Biochemist: The site on the human phosphatase CPPED1 mixes greasy side chains with charged ones and exposed backbone, across helices and loops. How does a nanobody satisfy such varied chemistry?

The target: MSAAEAGGVFHRARGRTLAAFPAEKESEWKGPFYFILGADPQFGLIKAWSTGDCDNGGDEWEQEIRLTEQAVQAINKLNPKPKFFVLCGDLIHAMPGKPWRTEQTEDLKRVLRAVDRAIPLVLVSGNHDIGNTPTAETVEEFCRTWGDDYFSFWVGGVLFLVLNSQFYENPSKCPSLKQAQDQWLDEQLSIARQRHCQHAIVFQHIPLFLESIDEDDDYYFNLSKSTRKKLADKFIHAGVKVVFSGHYHRNAGGTYQNLDMVVSSAIGCQLGRDPHGLRVVVVTAEKIVHRYYSLDELSEKGIEDDLMDLIKKK

The starting binder: QVQLQESGGGLVQPGGSLRLSCAASGFNFDNHWMSWVRQAPGEGREWVSSISQKGEYKYYADSVKGRFTIARDNVKNTLYLLMDSLKSDDTAVYYCARLYFGKTAQDSWGQGTQVTVSS

Predicted starting complex, target first:
Amino acid sequence: MSAAEAGGVFHRARGRTLAAFPAEKESEWKGPFYFILGADPQFGLIKAWSTGDCDNGGDEWEQEIRLTEQAVQAINKLNPKPKFFVLCGDLIHAMPGKPWRTEQTEDLKRVLRAVDRAIPLVLVSGNHDIGNTPTAETVEEFCRTWGDDYFSFWVGGVLFLVLNSQFYENPSKCPSLKQAQDQWLDEQLSIARQRHCQHAIVFQHIPLFLESIDEDDDYYFNLSKSTRKKLADKFIHAGVKVVFSGHYHRNAGGTYQNLDMVVSSAIGCQLGRDPHGLRVVVVTAEKIVHRYYSLDELSEKGIEDDLMDLIKKK
Amino acid sequence: QVQLQESGGGLVQPGGSLRLSCAASGFNFDNHWMSWVRQAPGEGREWVSSISQKGEYKYYADSVKGRFTIARDNVKNTLYLLMDSLKSDDTAVYYCARLYFGKTAQDSWGQGTQVTVSS
Repeated sequence: MSAAEAGGVFHRARGRTLAAFPAEKESEWKGPFYFILGADPQFGLIKAWSTGDCDNGGDEWEQEIRLTEQAVQAINKLNPKPKFFVLCGDLIHAMPGKPWRTEQTEDLKRVLRAVDRAIPLVLVSGNHDIGNTPTAETVEEFCRTWGDDYFSFWVGGVLFLVLNSQFYENPSKCPSLKQAQDQWLDEQLSIARQRHCQHAIVFQHIPLFLESIDEDDDYYFNLSKSTRKKLADKFIHAGVKVVFSGHYHRNAGGTYQNLDMVVSSAIGCQLGRDPHGLRVVVVTAEKIVHRYYSLDELSEKGIEDDLMDLIKKK
Repeated sequence: QVQLQESGGGLVQPGGSLRLSCAASGFNFDNHWMSWVRQAPGEGREWVSSISQKGEYKYYADSVKGRFTIARDNVKNTLYLLMDSLKSDDTAVYYCARLYFGKTAQDSWGQGTQVTVSS
């Protein structure tokens, strides 16, 4: 396997870090800056959803290709360039062992190669990427294909944590892998407290909650009440200000104490009436400001002036 | 409460045409993909066609492709199925359904509308 395939096209996370952002260059505040968040390109879902057969691989994904190409083109036009583009899980639709998974994967890699090389990709695992009940084998396959399932990196004095949230949904076939992430997460949150980082931000596919920490368990779109409270409390204690997620294919979220849960709608199949879109996330010394844009709106008009003013610090 | 009322069925000769309607109430119609499903006597329900929230995506079962057209009117909260070149195999009760997490689902199925294609 060539260096280009192993990591040359994508700055794949390895060793629980992301080489695109060396810690020694990124440990001090260098904001304001911004990044782009997308979620759920999920090649194959639109057709599978249309037939009511979401448990199979989905045998058509031309619409998701077109939508993701539109997203990439919108991102490539942005000036100044975003610091990175994060895809917040469900990269493809076909779960491990389902038909069409290889073809969906290769087509997504092809589409993502068109992202401006100056804009690093950050890839988050979703339940369709590693299975609803992950195993050591399905996690290893994800890591070979896309890079580490959990890792951290610094940008301009801000600590970013990428979590494999499926370990919090169903670790029953990989309890030691969940334990390893838990231990690693506690270490990272300790670093966040100790360094007094400007902000700490979490990306995970499954939202802690959709509206309120006290809402009923949904058994798919949110984490269980006991799990989400434990995670939220750990994040709050460490000074994490926001968690970004996908998975719901609709915009949602709320606040628990000082923690914002932000659920971003899909690039791919929409399950509500949000347009296909991307979220612009601006990081200033004082706050994190974000806004969801339709792909058409972002392509045609770019980022609105109030957000651009924050990015440029006028 | 969710209500879906199908109408427009009838008896027609092979090669004929019909337009089915589905009046929807009790939910935000334009938030949901909508589908037509049919059931022939003694058989399970068969997916026929689906349409996205704003009508930008339309999908058809192979057995009806090129002959049926799905449409929706989000002002009138109405789903349509235009059926052309009808065949005897199209004889069934036609139901509309909304799509949401997990499956095509209804709190209860309506009576549907009978389409009978016979010479």

Structural biologist: Every structure here is a computed model, and every binding outcome is predicted from those models rather than measured. Numbering is sequential along each chain, with no antibody scheme. Each variant is built on, and compared with, the incumbent, the best design so far.

Biochemist: In D30E/N31F/Y59W, the original binder D30 forms a salt bridge with target R273, N31 hydrogen-bonds to and lies against that arginine, and Y59 rests on target I46, K47 and S50. A help, a hindrance, or neither?

Structural biologist: A large predicted hindrance. No reliable pose emerges, and the changes can't be judged separately.

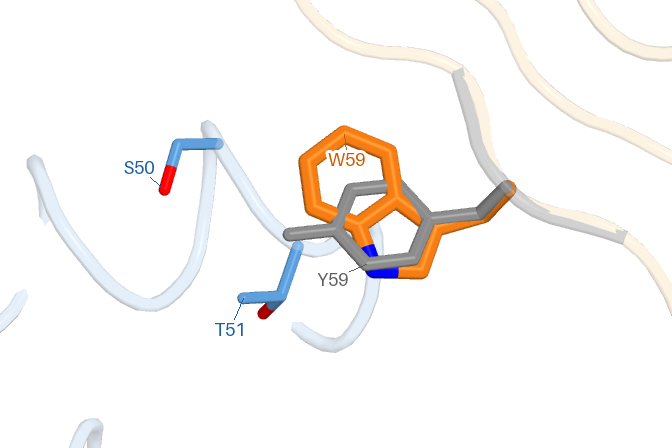
Y59W near target S50 and T51, with the old binder overlaid on the new pose, old side chain gray, new orange and target blue. In every panel, a dashed line is a polar contact in that particular model; the discussion ignores those that don't recur across predictions.

Biochemist: D30E/N31F/W33N also replaces binder W33, which lies against target I46, W49 and S50 and hydrogen-bonds to the Q270 backbone. What is the impact on binding?

Structural biologist: Predicted strength falls sharply. The binder's placement is uncertain, so contacts can't identify the cause.

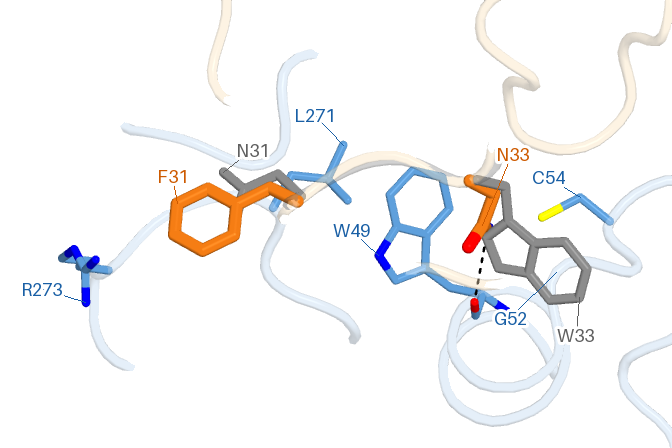
W33N and N31F, overlaid on the new pose, with target W49, G52, C54, L271 and R273.

Biochemist: D30S/N31F alters only those partners of target R273. Is it expected to increase affinity?

Structural biologist: No, a large decrease is expected, again without a trustworthy pose. Changing this CDR1 pair is enough to do harm, though either change or their combination could be responsible.

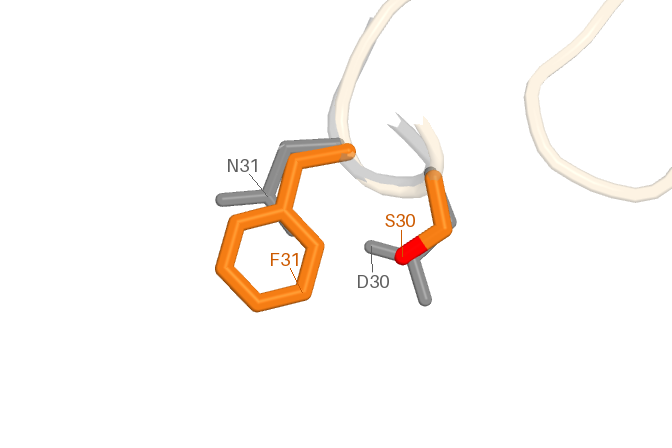
N31F and D30S, overlaid on the new pose, with no target residue near enough to draw.

Biochemist: Y100V replaces a CDR3 tyrosine that only grazes target W49. Does it raise, lower or preserve binding?

Structural biologist: It raises predicted binding and becomes the incumbent. Valine also just brushes W49, so contacts don't explain the gain. Perhaps a smaller, branched residue suits the loop's shape.

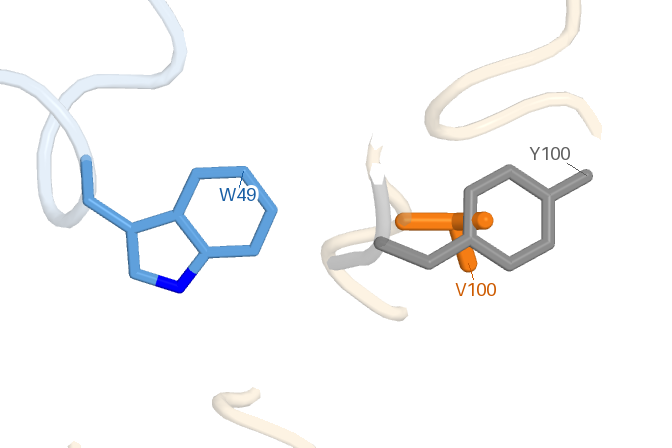
Y100V beside target W49.

Biochemist: Binder F101 nestles against target W49, Y220 and F221. Does F101L outperform the incumbent?

Structural biologist: No, it is predicted to underperform. Leucine keeps target W49 and F221 and reaches L271, but loses Y220. Binder D30 and A105 gain packing against target R273 and G52, respectively. I infer that this aromatic cluster prefers a broad ring.

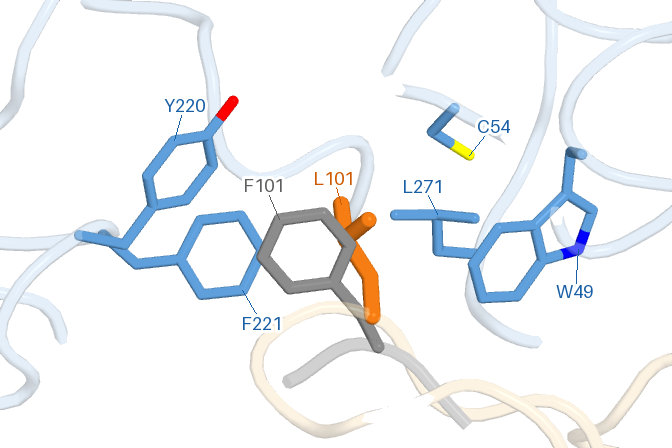
F101L among target W49, C54, Y220, F221 and L271.

Biochemist: Binder N31 now simply leans on target R273. What is your verdict on N31F alone?

Structural biologist: Neither help nor hindrance in the prediction, so the incumbent stays. Phenylalanine also lies against R273, and binder T104 gains a hydrogen bond to the target's G52 backbone. That casts suspicion on the earlier D30 changes, although those variants lacked Y100V.

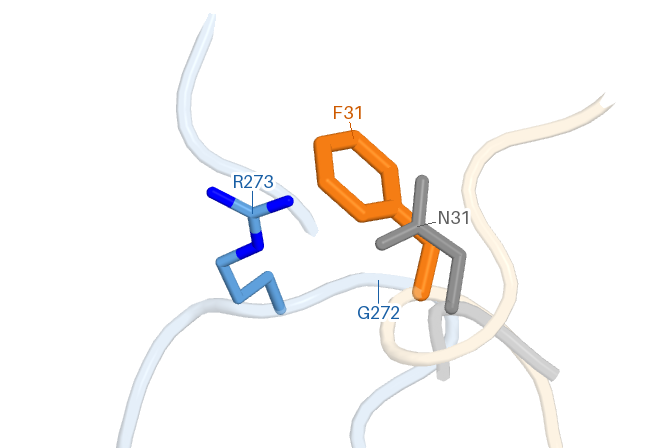
N31F beside target G272 and R273.

Biochemist: W33V removes the binder ring resting on target I46, W49 and S50. How does binding respond?

Structural biologist: Computed binding drops steeply, with no dependable pose. Valine is probably too small to cover that helical surface.

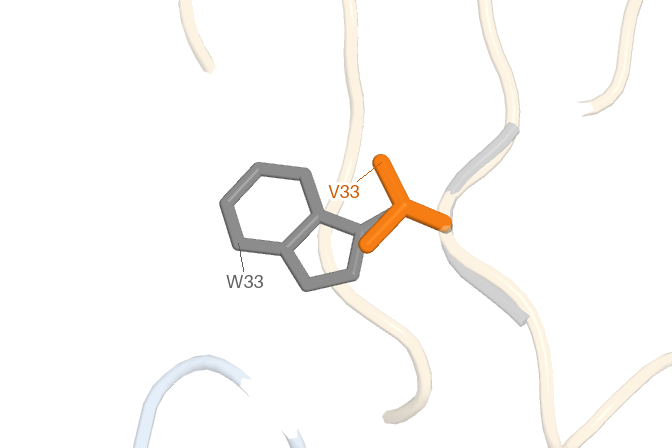
W33V, overlaid on the new pose, with no target residue within drawing range.

Biochemist: F101W enlarges the binder ring that meets target W49, Y220 and F221. Should we expect higher affinity?

Structural biologist: Yes, an increase is expected, and F101W joins Y100V in the incumbent. Tryptophan keeps those partners and adds target L45, C54 and L271. Leucine, phenylalanine and tryptophan rank in order of size, suggesting a hydrophobic pocket that rewards fuller occupation.

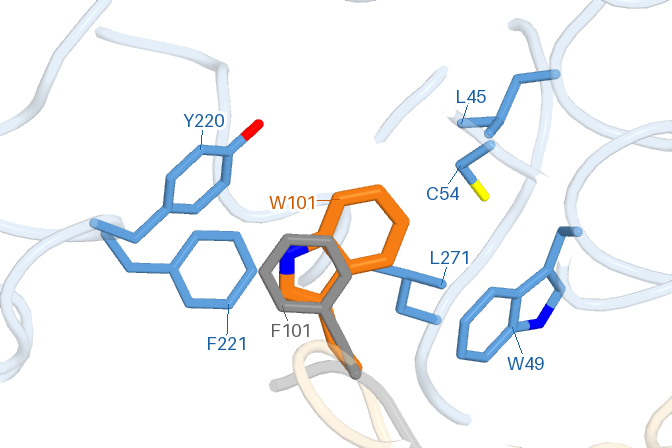
F101W among target L45, W49, C54, Y220, F221 and L271.

Biochemist: Nearby, binder L99 sits against target W49. Does L99F raise, lower or preserve binding?

Structural biologist: It lowers modelled binding. Phenylalanine touches target W49 and S50, and binder A105 also reaches W49, so lost contacts aren't the explanation. The rigid ring may fit less comfortably than leucine.

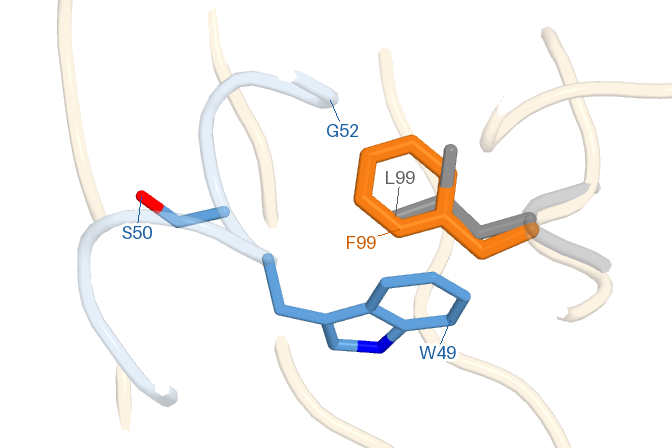
L99F with target W49, S50 and G52.

Biochemist: W33L puts leucine where the binder's tryptophan covers target I46, W49 and S50. Does it beat the incumbent?

Structural biologist: No, it is predicted to fall far short, and its pose is unreliable. Like valine, leucine is greasy but lacks the flat indole and its hydrogen-bond donor, so hydrophobicity alone seems insufficient.

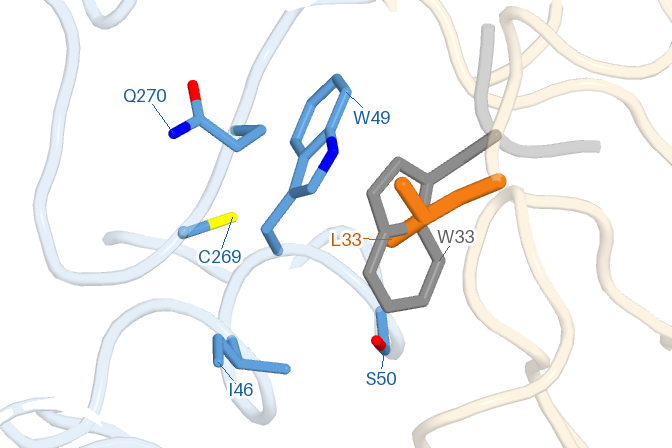
W33L with target I46, W49, S50, C269 and Q270.

Biochemist: Binder Q106, in CDR3, has no consistent target contact. Does Q106Y help, hinder, or neither?

Structural biologist: Neither, by the prediction, and it isn't kept. Tyrosine skims target T51 and G52, while binder L99 picks up target S50. Such glancing contact probably buries little surface.

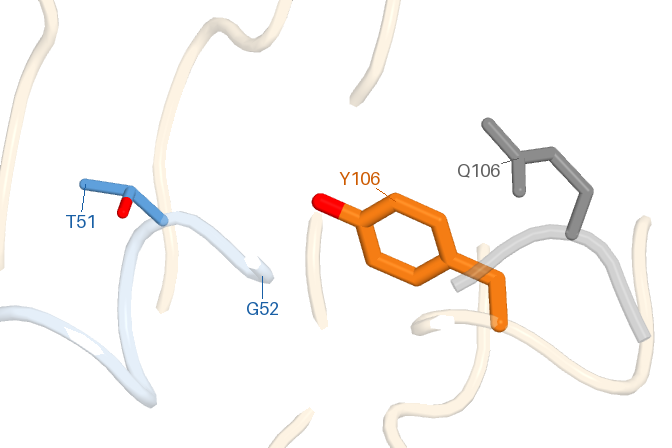
Q106Y near target T51 and G52.

Biochemist: K54Y replaces a CDR2 lysine that scarcely reaches target R273. What happens to binding strength?

Structural biologist: It is predicted to decrease. Tyrosine lies against R273 and hydrogen-bonds to its backbone, while binder N31 loses its packing there. The two might compete for the arginine, but that is tentative.

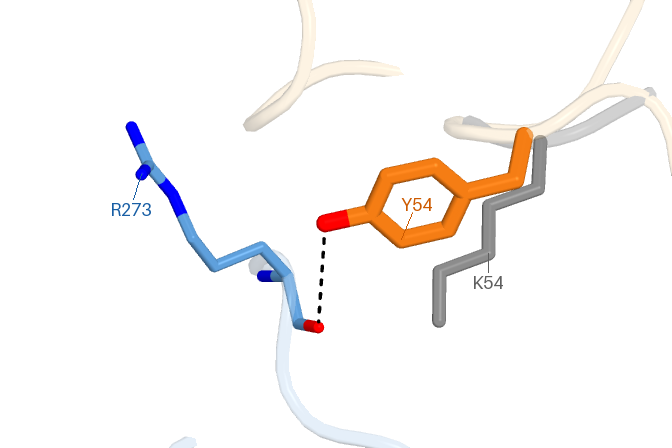
K54Y beside target R273.

Biochemist: Is Q106L, replacing that same unengaged binder glutamine, expected to increase affinity?

Structural biologist: No, essentially no change is expected, and the incumbent stands. Leucine finds no steady partner either. Binder K54 gains a hydrogen bond to the target's R273 backbone and binder N31 loses its packing, so that loss alone may not explain K54Y.

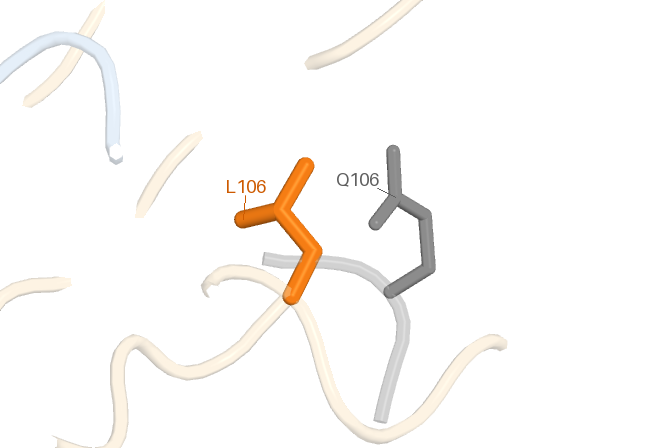
Q106L, with no target residue close enough to show.

Biochemist: N31W replaces the binder asparagine lying against target R273. Does this variant outperform the incumbent?

Structural biologist: Yes, it does in the prediction, and it is kept. Tryptophan rests on R273, while binder D30 loses its salt bridge to that residue. Indole generally makes stronger cation–π interactions than a phenyl ring, which could explain why phenylalanine made no difference, though that comparison preceded F101W.

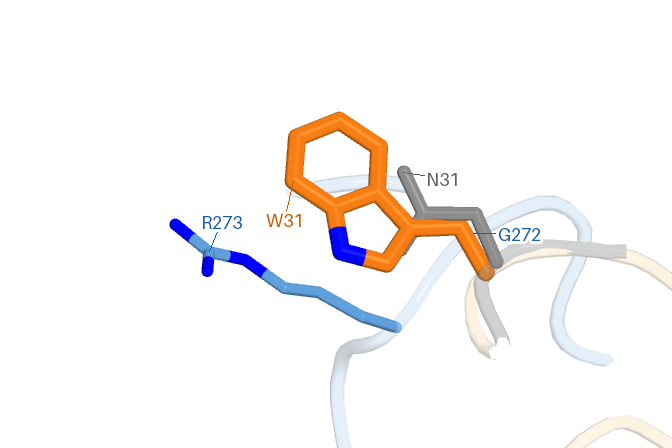
N31W beside target G272 and R273.

Biochemist: Which design is best overall?

Structural biologist: The one carrying N31W/Y100V/F101W. Its predicted binding is far better than the start's, and its interface is modelled with confidence.

Its sequence: QVQLQESGGGLVQPGGSLRLSCAASGFNFDWHWMSWVRQAPGEGREWVSSISQKGEYKYYADSVKGRFTIARDNVKNTLYLLMDSLKSDDTAVYYCARLVWGKTAQDSWGQGTQVTVSS

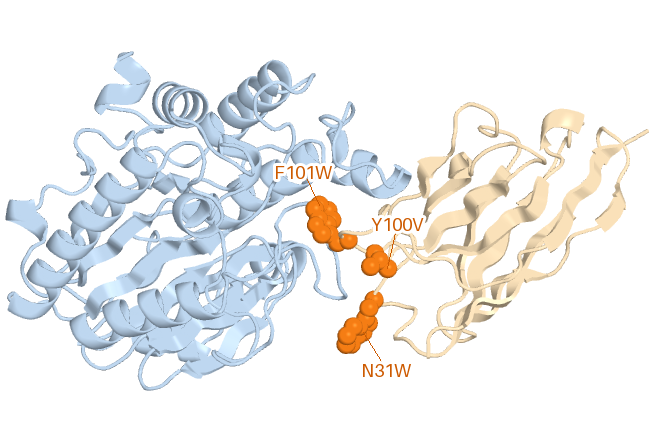
The whole final complex, target pale blue and binder pale orange, with the side chains of N31W/Y100V/F101W as orange spheres.

Biochemist: So what does this target want from a binder?

Structural biologist: The predictions favor large aromatics at particular places: binder W101 in the pocket around target W49, Y220 and F221; binder W33 across target I46, W49 and S50; and binder W31 against target R273. Beside W101, they prefer the smaller L99 and V100.

Unvaried binder residues complete the modelled interface, though their individual worth is untested. Framework W47 and CDR2 S50 both contact the target's S50 and hydrogen-bond to its backbone. Binder Q53 bonds to the backbone of target Q270 and G272, binder Y57 engages target Q63, R66 and H276, and binder Y59 covers target I46, K47 and S50.

On the binder, the predictions argue against shrinking 33 or 101, or placing phenylalanine at 99 or tyrosine at 54. Replacing D30 deserves caution, although it is never changed alone and its salt bridge appears dispensable. Position 106 accepts tyrosine or leucine without benefit. Added bulk is favored only where the target seems shaped to receive it.